User: The target is nitrogen regulatory protein P-II from Rhodospirillaceae.

Target sequence: MANLYPEKLITIITTSMLEERLVRVFHERGTSGYTIVPARGAGSRGEQTGMDFDANILVKVVLPADRMDPVLGDLKRLIGQGHHLTIYVGDVAVIRPEKFTKPFGA

Starting binder: MEREIKYRDKTYILRFEGDDVKIYLVEDDGSRRLVAEFDRSLLEKFGIDFDYAVKSLIILYALMPDVKLPSLEFVSLDGVVPIRWSN

This is the structural model for those sequences.
């Protein structure tokens, strides 16, 4: 039986050059539940000047609300250093089927 | 005013109604499905690049279509921009 857990989803859309920096942020903050997805795609770039999809990865991390602010602080620091990151935060209900690992006290 | 944007073999329509910005996906039958809606004056207020905000929402929608997001906010150094997502 699947159960729903309320969590925060942080989504980051940025260049693949930042991948290692983002993984370091997640590791330093004790966040191991992240996914990195290639985001390149053919599209508007060839058809319209001024709009390109130079962002190359979508990174998503799901975490409890009380763990969110330190991670956001680190991400905002990267923006302040001049890196281009697009950050979205959303409320999600996480479905955890039996074949996914359930955290037991962890 | 409308602007067409393509990503991964899908066509999206960006529609401006003053400061209100709507992004639609064009379905195979030609109908339009609202993807996201936001106030572009808030992007300007917080120094968020408009093109990157639009592109990132299209990427988010295209790569995460099975995730229901009852709330979504764009986060910047100076504040957040509420996004109305997938009505």
């Amino acid at each position: 039986m699947a159960n729903l857990y309320p969590e925060k989803l942080i989504t980051i859309i940025t260049t693949s050059m930042l991948e290692e920096r983002l993984v370091r942020v997640f590791h330093e903050r004790g966040t191991s539940g992240y996914t990195i997805v290639p985001a390149r795609g053919a599209g508007s770039r060839g058809e319209q000047t001024g709009m390109d999809f130079d962002a190359n990865i979508l990174v998503k991390v799901v975490l409890p609300a009380d763990r969110m602010d330190p991670v956001l602080g680190d991400l905002k620091r990267l923006i302040g250093q001049g890196h281009h990151l697009t950050i979205y935060v959303g409320d999600v209900a996480v479905i955890r089927p039996e074949k996914f690992t359930k955290p037991f006290g962890a | 005013m409308e602007r067409e944007i393509k990503y991964r073999d899908k066509t999206y329509i960006l529609r401006f109604e003053g400061d209100d910005v709507k992004i639609y996906l064009v379905e195979d039958d030609g109908s339009r499905r609202l993807v996201a809606e936001f106030d572009r004056s808030l992007l300007e207020k917080f120094g968020i690049d408009f093109d990157y905000a639009v592109k990132s929402l299209i990427i988010l929608y295209a790569l995460m279509p099975d995730v229901k997001l009852p709330s979504l906010e764009f986060v910047s150094l100076d504040g957040v921009v509420p996004i109305r997502w997938s009505n």

Advisor: Every structure and every effect on binding described here is computed, not measured.

User: The first candidate is F74I. The binder's F74 sits in a strand, against target T86 and Y88. What happens?

Advisor: Predicted binding is essentially unchanged, so the starting design remains the baseline. I74 reaches the same residues, which suggests that an aromatic ring is dispensable here.

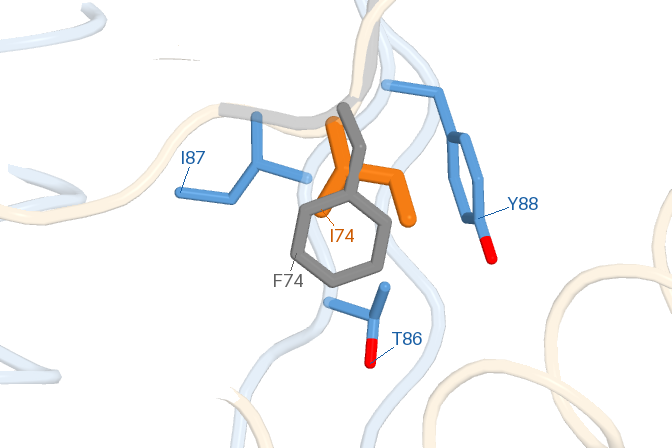
F74I beside target T86, I87 and Y88, with the old side chain gray, the new one orange and target residues blue. These views use one predicted model apiece and draw its polar contacts as dashes; the text goes by what most predictions agree on, which may be fewer bonds.

User: What about Y7T, L63W and V75E together? Y7 hydrogen-bonds to the backbone of target A39 and touches G41 and F53. Helix residue L63 meets target A39 and L58. V75 pairs its backbone with target I87 and lies against I87 and V89.

Advisor: Predicted affinity decreases, and the baseline stays. No reliable pose emerges, so the cause is uncertain. Losing a ring, crowding the helix face or placing a charge beside hydrophobic residues could each contribute.

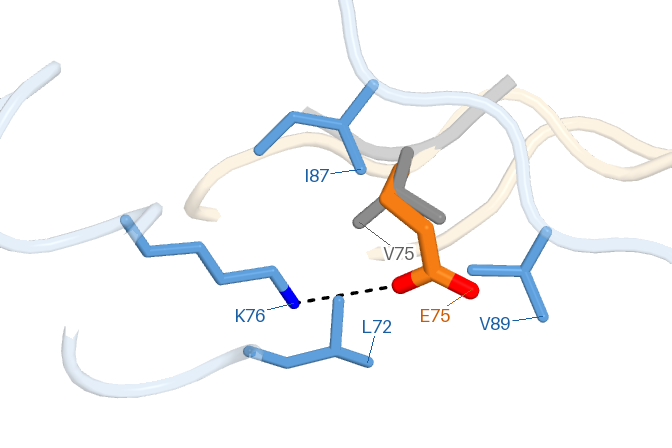
V75E with target L72, K76, I87 and V89.

User: And I59R? From the binder's second helix, I59 nestles among target I13, A39, F53 and L58.

Advisor: This swap is predicted to impair binding and is dropped. The binder cannot be placed with confidence, but a long, charged arginine probably suits this nonpolar patch poorly.

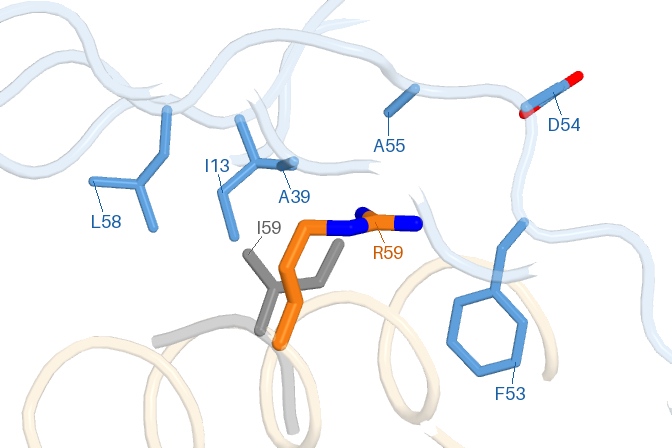
I59R among target I13, A39, F53 and L58.

User: How do the strand swaps E73Y and S76T fare? E73 pairs its backbone with target V89, while S76 only grazes target K76.

Advisor: Predicted binding is stronger, and both enter the baseline. Y73 and T76 keep those contacts. Elsewhere, binder R8 now touches target A39, and the backbone of binder L57 hydrogen-bonds to target Y88. Tyrosine and threonine both favor strands, so they may steady the edge that pairs with the target, though this candidate cannot separate their effects.

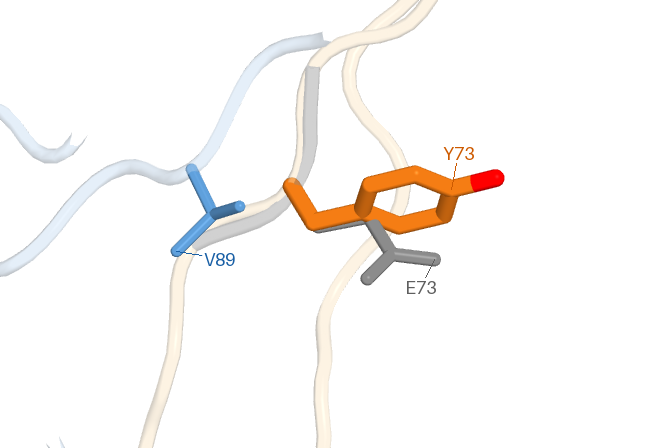
E73Y next to target V89.

User: What does V75I do? V75 is the strand residue that pairs with target I87 and rests against I87 and V89.

Advisor: Predicted affinity holds about level, so valine stays. I75 preserves the pairing and the neighbors, and its extra methyl group apparently fits without adding much.

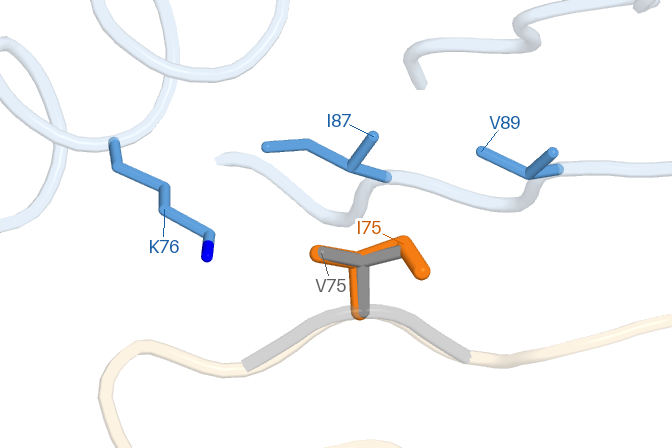
V75I with target K76, I87 and V89.

User: Consider S56I. In the helix, S56 sits against target I13, T86 and Y88 and hydrogen-bonds to Y88.

Advisor: By the model, this candidate is far less likely to bind, and S56 is retained. There is no dependable pose. Isoleucine lacks the hydroxyl and adds branched bulk, probably where the helix lies too close to the target to allow it.

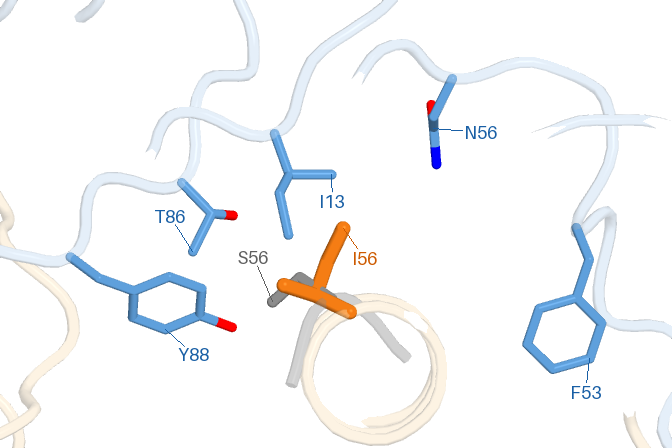
S56I among target I13, F53, T86 and Y88.

User: What follows from Y52M, L60E and K68I? In the helix, Y52 touches target H84, and L60 covers target T11 and Y88. Loop residue K68 has no lasting target contact.

Advisor: Predicted binding is much weaker, and none is kept. With no trustworthy pose, I can only suspect L60E, which would put a carboxylate on a largely nonpolar surface. The other swaps may share the blame.

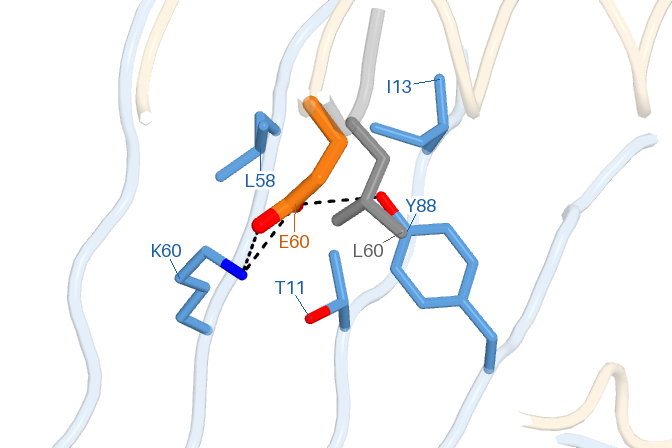
L60E with target T11, I13, L58, K60 and Y88.

User: How about E4L, L57V and Y73M? E4 brushes target T49. L57 leans on target Y88 and bonds to it through the backbone, and Y73 pairs with target V89.

Advisor: Predicted affinity decreases sharply, leaving the baseline as it is. L4 still only brushes T49. V57 keeps the hydrogen bond but loses the packing, and M73 merely skims target I87, Y88 and V89 without pairing. Binder S71 also loses its bond to target D91. A loosened strand and poorer cover for Y88 may outweigh gains such as a bond from binder K55 to target N56.

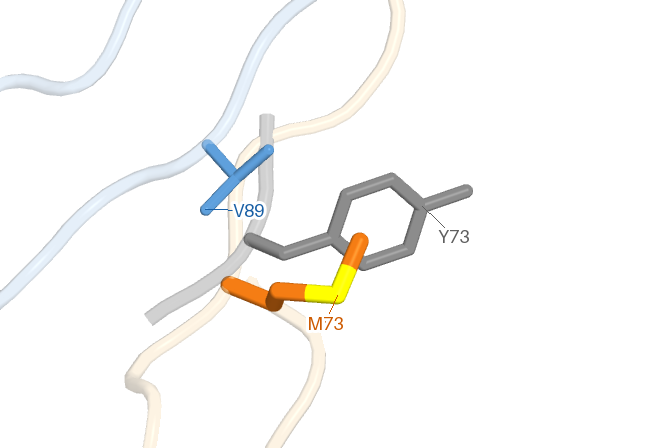
Y73M next to target V89.

User: Take Y52L, I59K and V75T. Y52 meets target H84, I59 contacts target I13 and F53, and V75 lies along target I87 and V89.

Advisor: The combination is predicted to impair binding severely and is discarded. The model settles on no clear pose. Lysine at binder position 59 plausibly repeats arginine's problem of charge in a hydrophobic patch, although the other swaps may matter too.

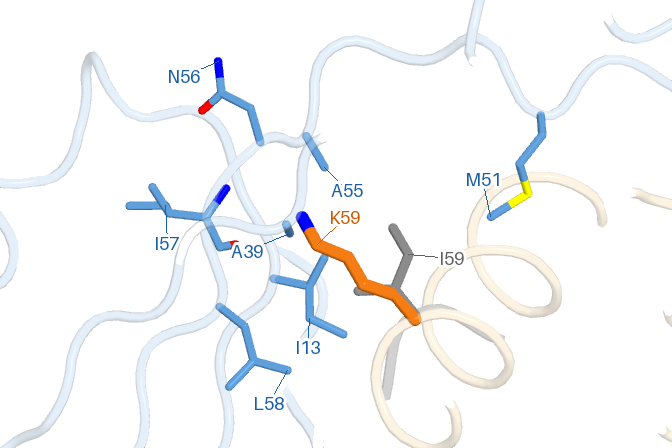
I59K laid onto the earlier design's pose, near target I13, A39, M51 and L58.

User: What about A53S and L57I? Both original helix residues hydrogen-bond to target Y88 through their backbones, and L57 also presses against it.

Advisor: This candidate is less likely to bind, by the model, so neither swap stays. I57 still contacts Y88, S53 hardly reaches it, and both hydrogen bonds disappear. Both replacements favor helices less than the originals, which might shift the backbone.

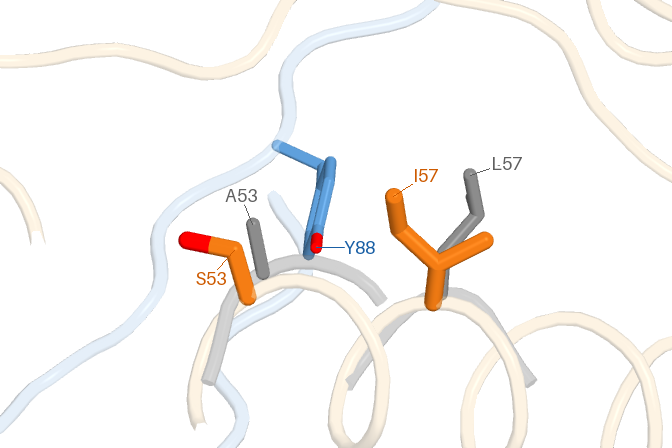
L57I and A53S around target Y88.

User: And L60M alone? L60 extends from the helix to target T11 and Y88.

Advisor: Predicted affinity increases, and M60 joins the baseline. It touches the same residues, while binder L57 loses its backbone bond to Y88, so the contacts do not explain the gain. Flexible methionine may simply fit the surface more comfortably.

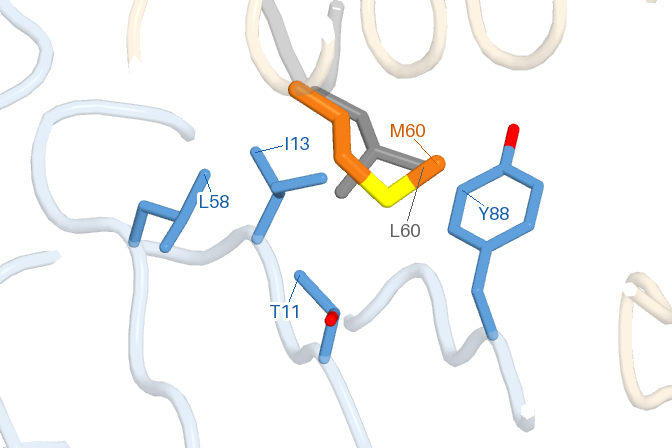
L60M with target T11, I13, L58 and Y88.

User: What happens with Y73E, which restores the starting residue? Y73 pairs its backbone with target V89.

Advisor: Predicted binding is far weaker, so tyrosine stays. E73 loses the pairing and only grazes target I87, Y88 and V89. This isolates tyrosine's value in the current baseline. Glutamate does pair in the starting design, so tyrosine probably stabilizes the pairing without being strictly required for it.

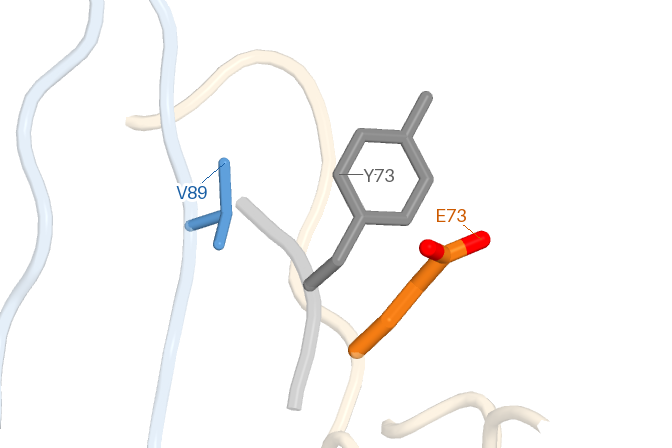
Y73E next to target V89.

User: How do the loop swaps R8S, L69K and L77E fare? R8 hydrogen-bonds to the backbone of target P38 and R40. L69 touches target G90, and L77 rests on target K76 and I79.

Advisor: The model makes this candidate much less likely to bind, and it is set aside. No convincing pose remains. Serine lacks arginine's reach, and both leucines give way to charged residues, so several anchors may fail together.

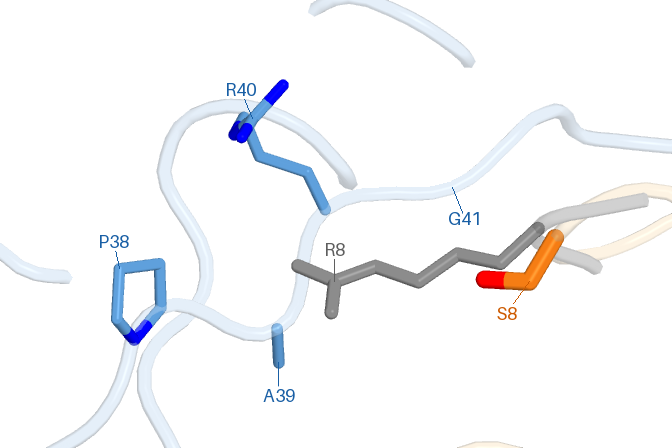
R8S beside target P38, A39, R40 and G41.

User: What of Y7H, R8H and P70A? Y7 bonds to the backbone of target A39 and touches G41, R8 bonds to that of target P38 and R40, and P70 just reaches target D91.

Advisor: Together they are predicted to impair binding, and the baseline holds. H7 trades its contacts for target A42. H8 keeps the R40 bond and touches G41 but loses P38. Binder S56 and I59 also lose packing against target Y88 and I13, respectively. A70 gains a backbone bond with D91, which seemingly cannot offset those losses.

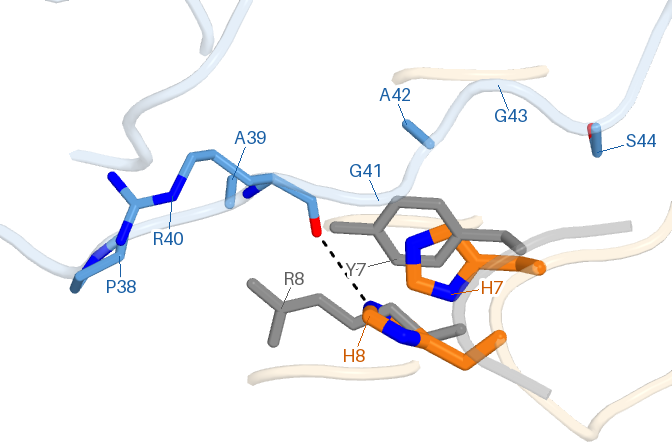
R8H and Y7H along the target stretch from P38 to S44.

User: And M60S? The binder's M60 lies against target T11 and Y88.

Advisor: Predicted affinity is about the same, so methionine remains. S60 hydrogen-bonds to target K60 and Y88, while binder A53 and S56 lose their bonds to Y88. Binder Y52 gains contact with target I13 and T14. The new interactions appear to balance the lost ones, so this position need not be hydrophobic.

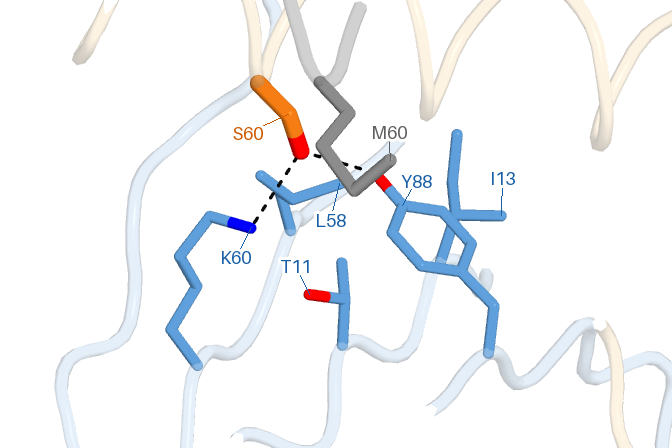
M60S with target T11, I13, L58, K60 and Y88.

User: Consider K6R, P70S and V75I. K6 and P70 lightly touch target S44 and D91, respectively, and V75 lies along target I87 and V89.

Advisor: This set is predicted to improve binding and becomes the baseline. R6 has no steady target contact. S70 pairs its backbone with D91, which binder S71 now lies against, and I75 adds target Y88 to its neighbors. Replacing proline frees a backbone NH and may extend the strand pairing, as alanine also suggests. That is a plausible source of the gain, since V75I alone is neutral in an earlier baseline, but P70S is not isolated.

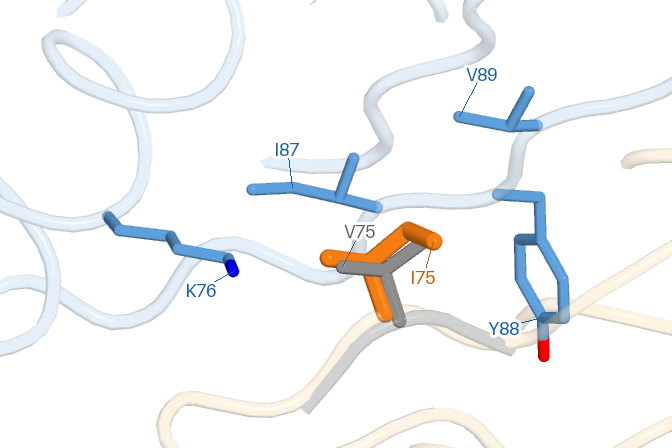
V75I with target K76, I87, Y88 and V89.

User: What do L69I, F74L and V81I do? L69 touches target G90, F74 meets target T86 and Y88, and V81, in another strand, has no steady target contact.

Advisor: Predicted binding is stronger, and all are carried forward. I69 reaches target L9 as well as G90. L74 keeps Y88 but gives up T86. Binder M60 gains target I13, while binder S71 loses a hydrogen bond to target D91. A closer hydrophobic fit may be responsible, though no single swap can take the credit.

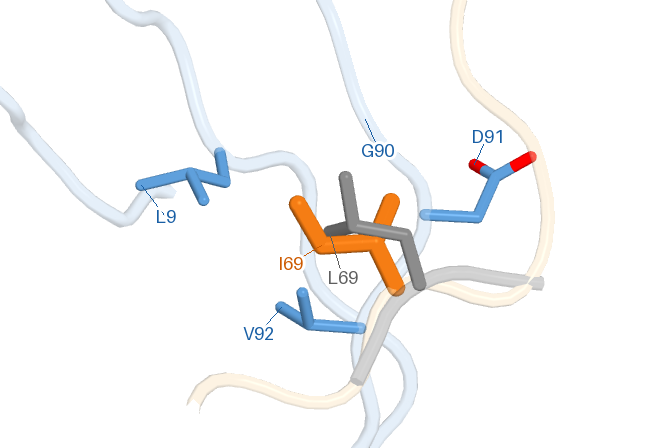
L69I among target L9, G90, D91 and V92.

User: Which design is best overall?

Advisor: It carries K6R, L60M, L69I, P70S, E73Y, F74L, V75I, S76T and V81I. Its predicted binding is far stronger than the starting design's, and its interface is modelled with confidence.

Final binder: MEREIRYRDKTYILRFEGDDVKIYLVEDDGSRRLVAEFDRSLLEKFGIDFDYAVKSLIIMYALMPDVKISSLYLITLDGVIPIRWSN

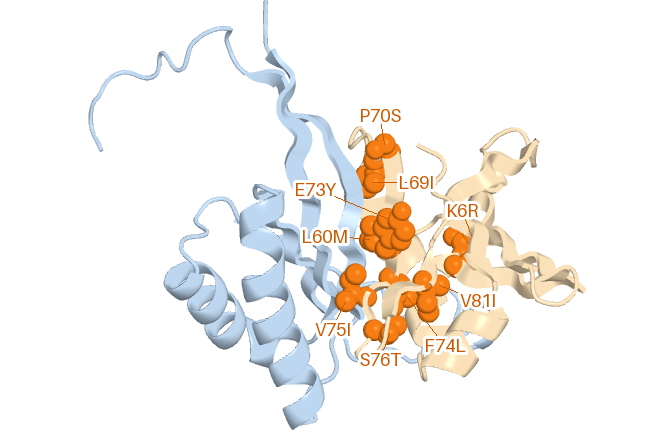
The final complex, with the target pale blue, the binder pale orange and side chains that differ from the start as orange spheres.

User: What does this target want from a binder?

Advisor: The predictions favor a binder strand that pairs with target I87, V89 and D91. That strand does best with tyrosine at 73, a hydrophobic residue at 74, valine or isoleucine at 75, and probably no proline at 70. In the flanking loops, binder I69 and L77 supply nonpolar contacts with target L9 and I79, respectively.

They also favor a helix lying close over target Y88, I13 and L58. On the binder, that means a small serine at 56, a hydrophobic isoleucine at 59, and A53 and L57 left in place. At 60, methionine outperforms leucine, and serine does about as well as methionine. Outside the helix, binder Y7 and R8 offer long hydrogen-bonding side chains to the target backbone from P38 to R40.

The clearest things to avoid in the binder, by the predictions, are branched bulk at 56, positive charge at 59 and glutamate at 73. Charges at 60, 69, 75 or 77 and shorter side chains at 7 and 8 also look unfavorable, though that evidence comes only from combined swaps.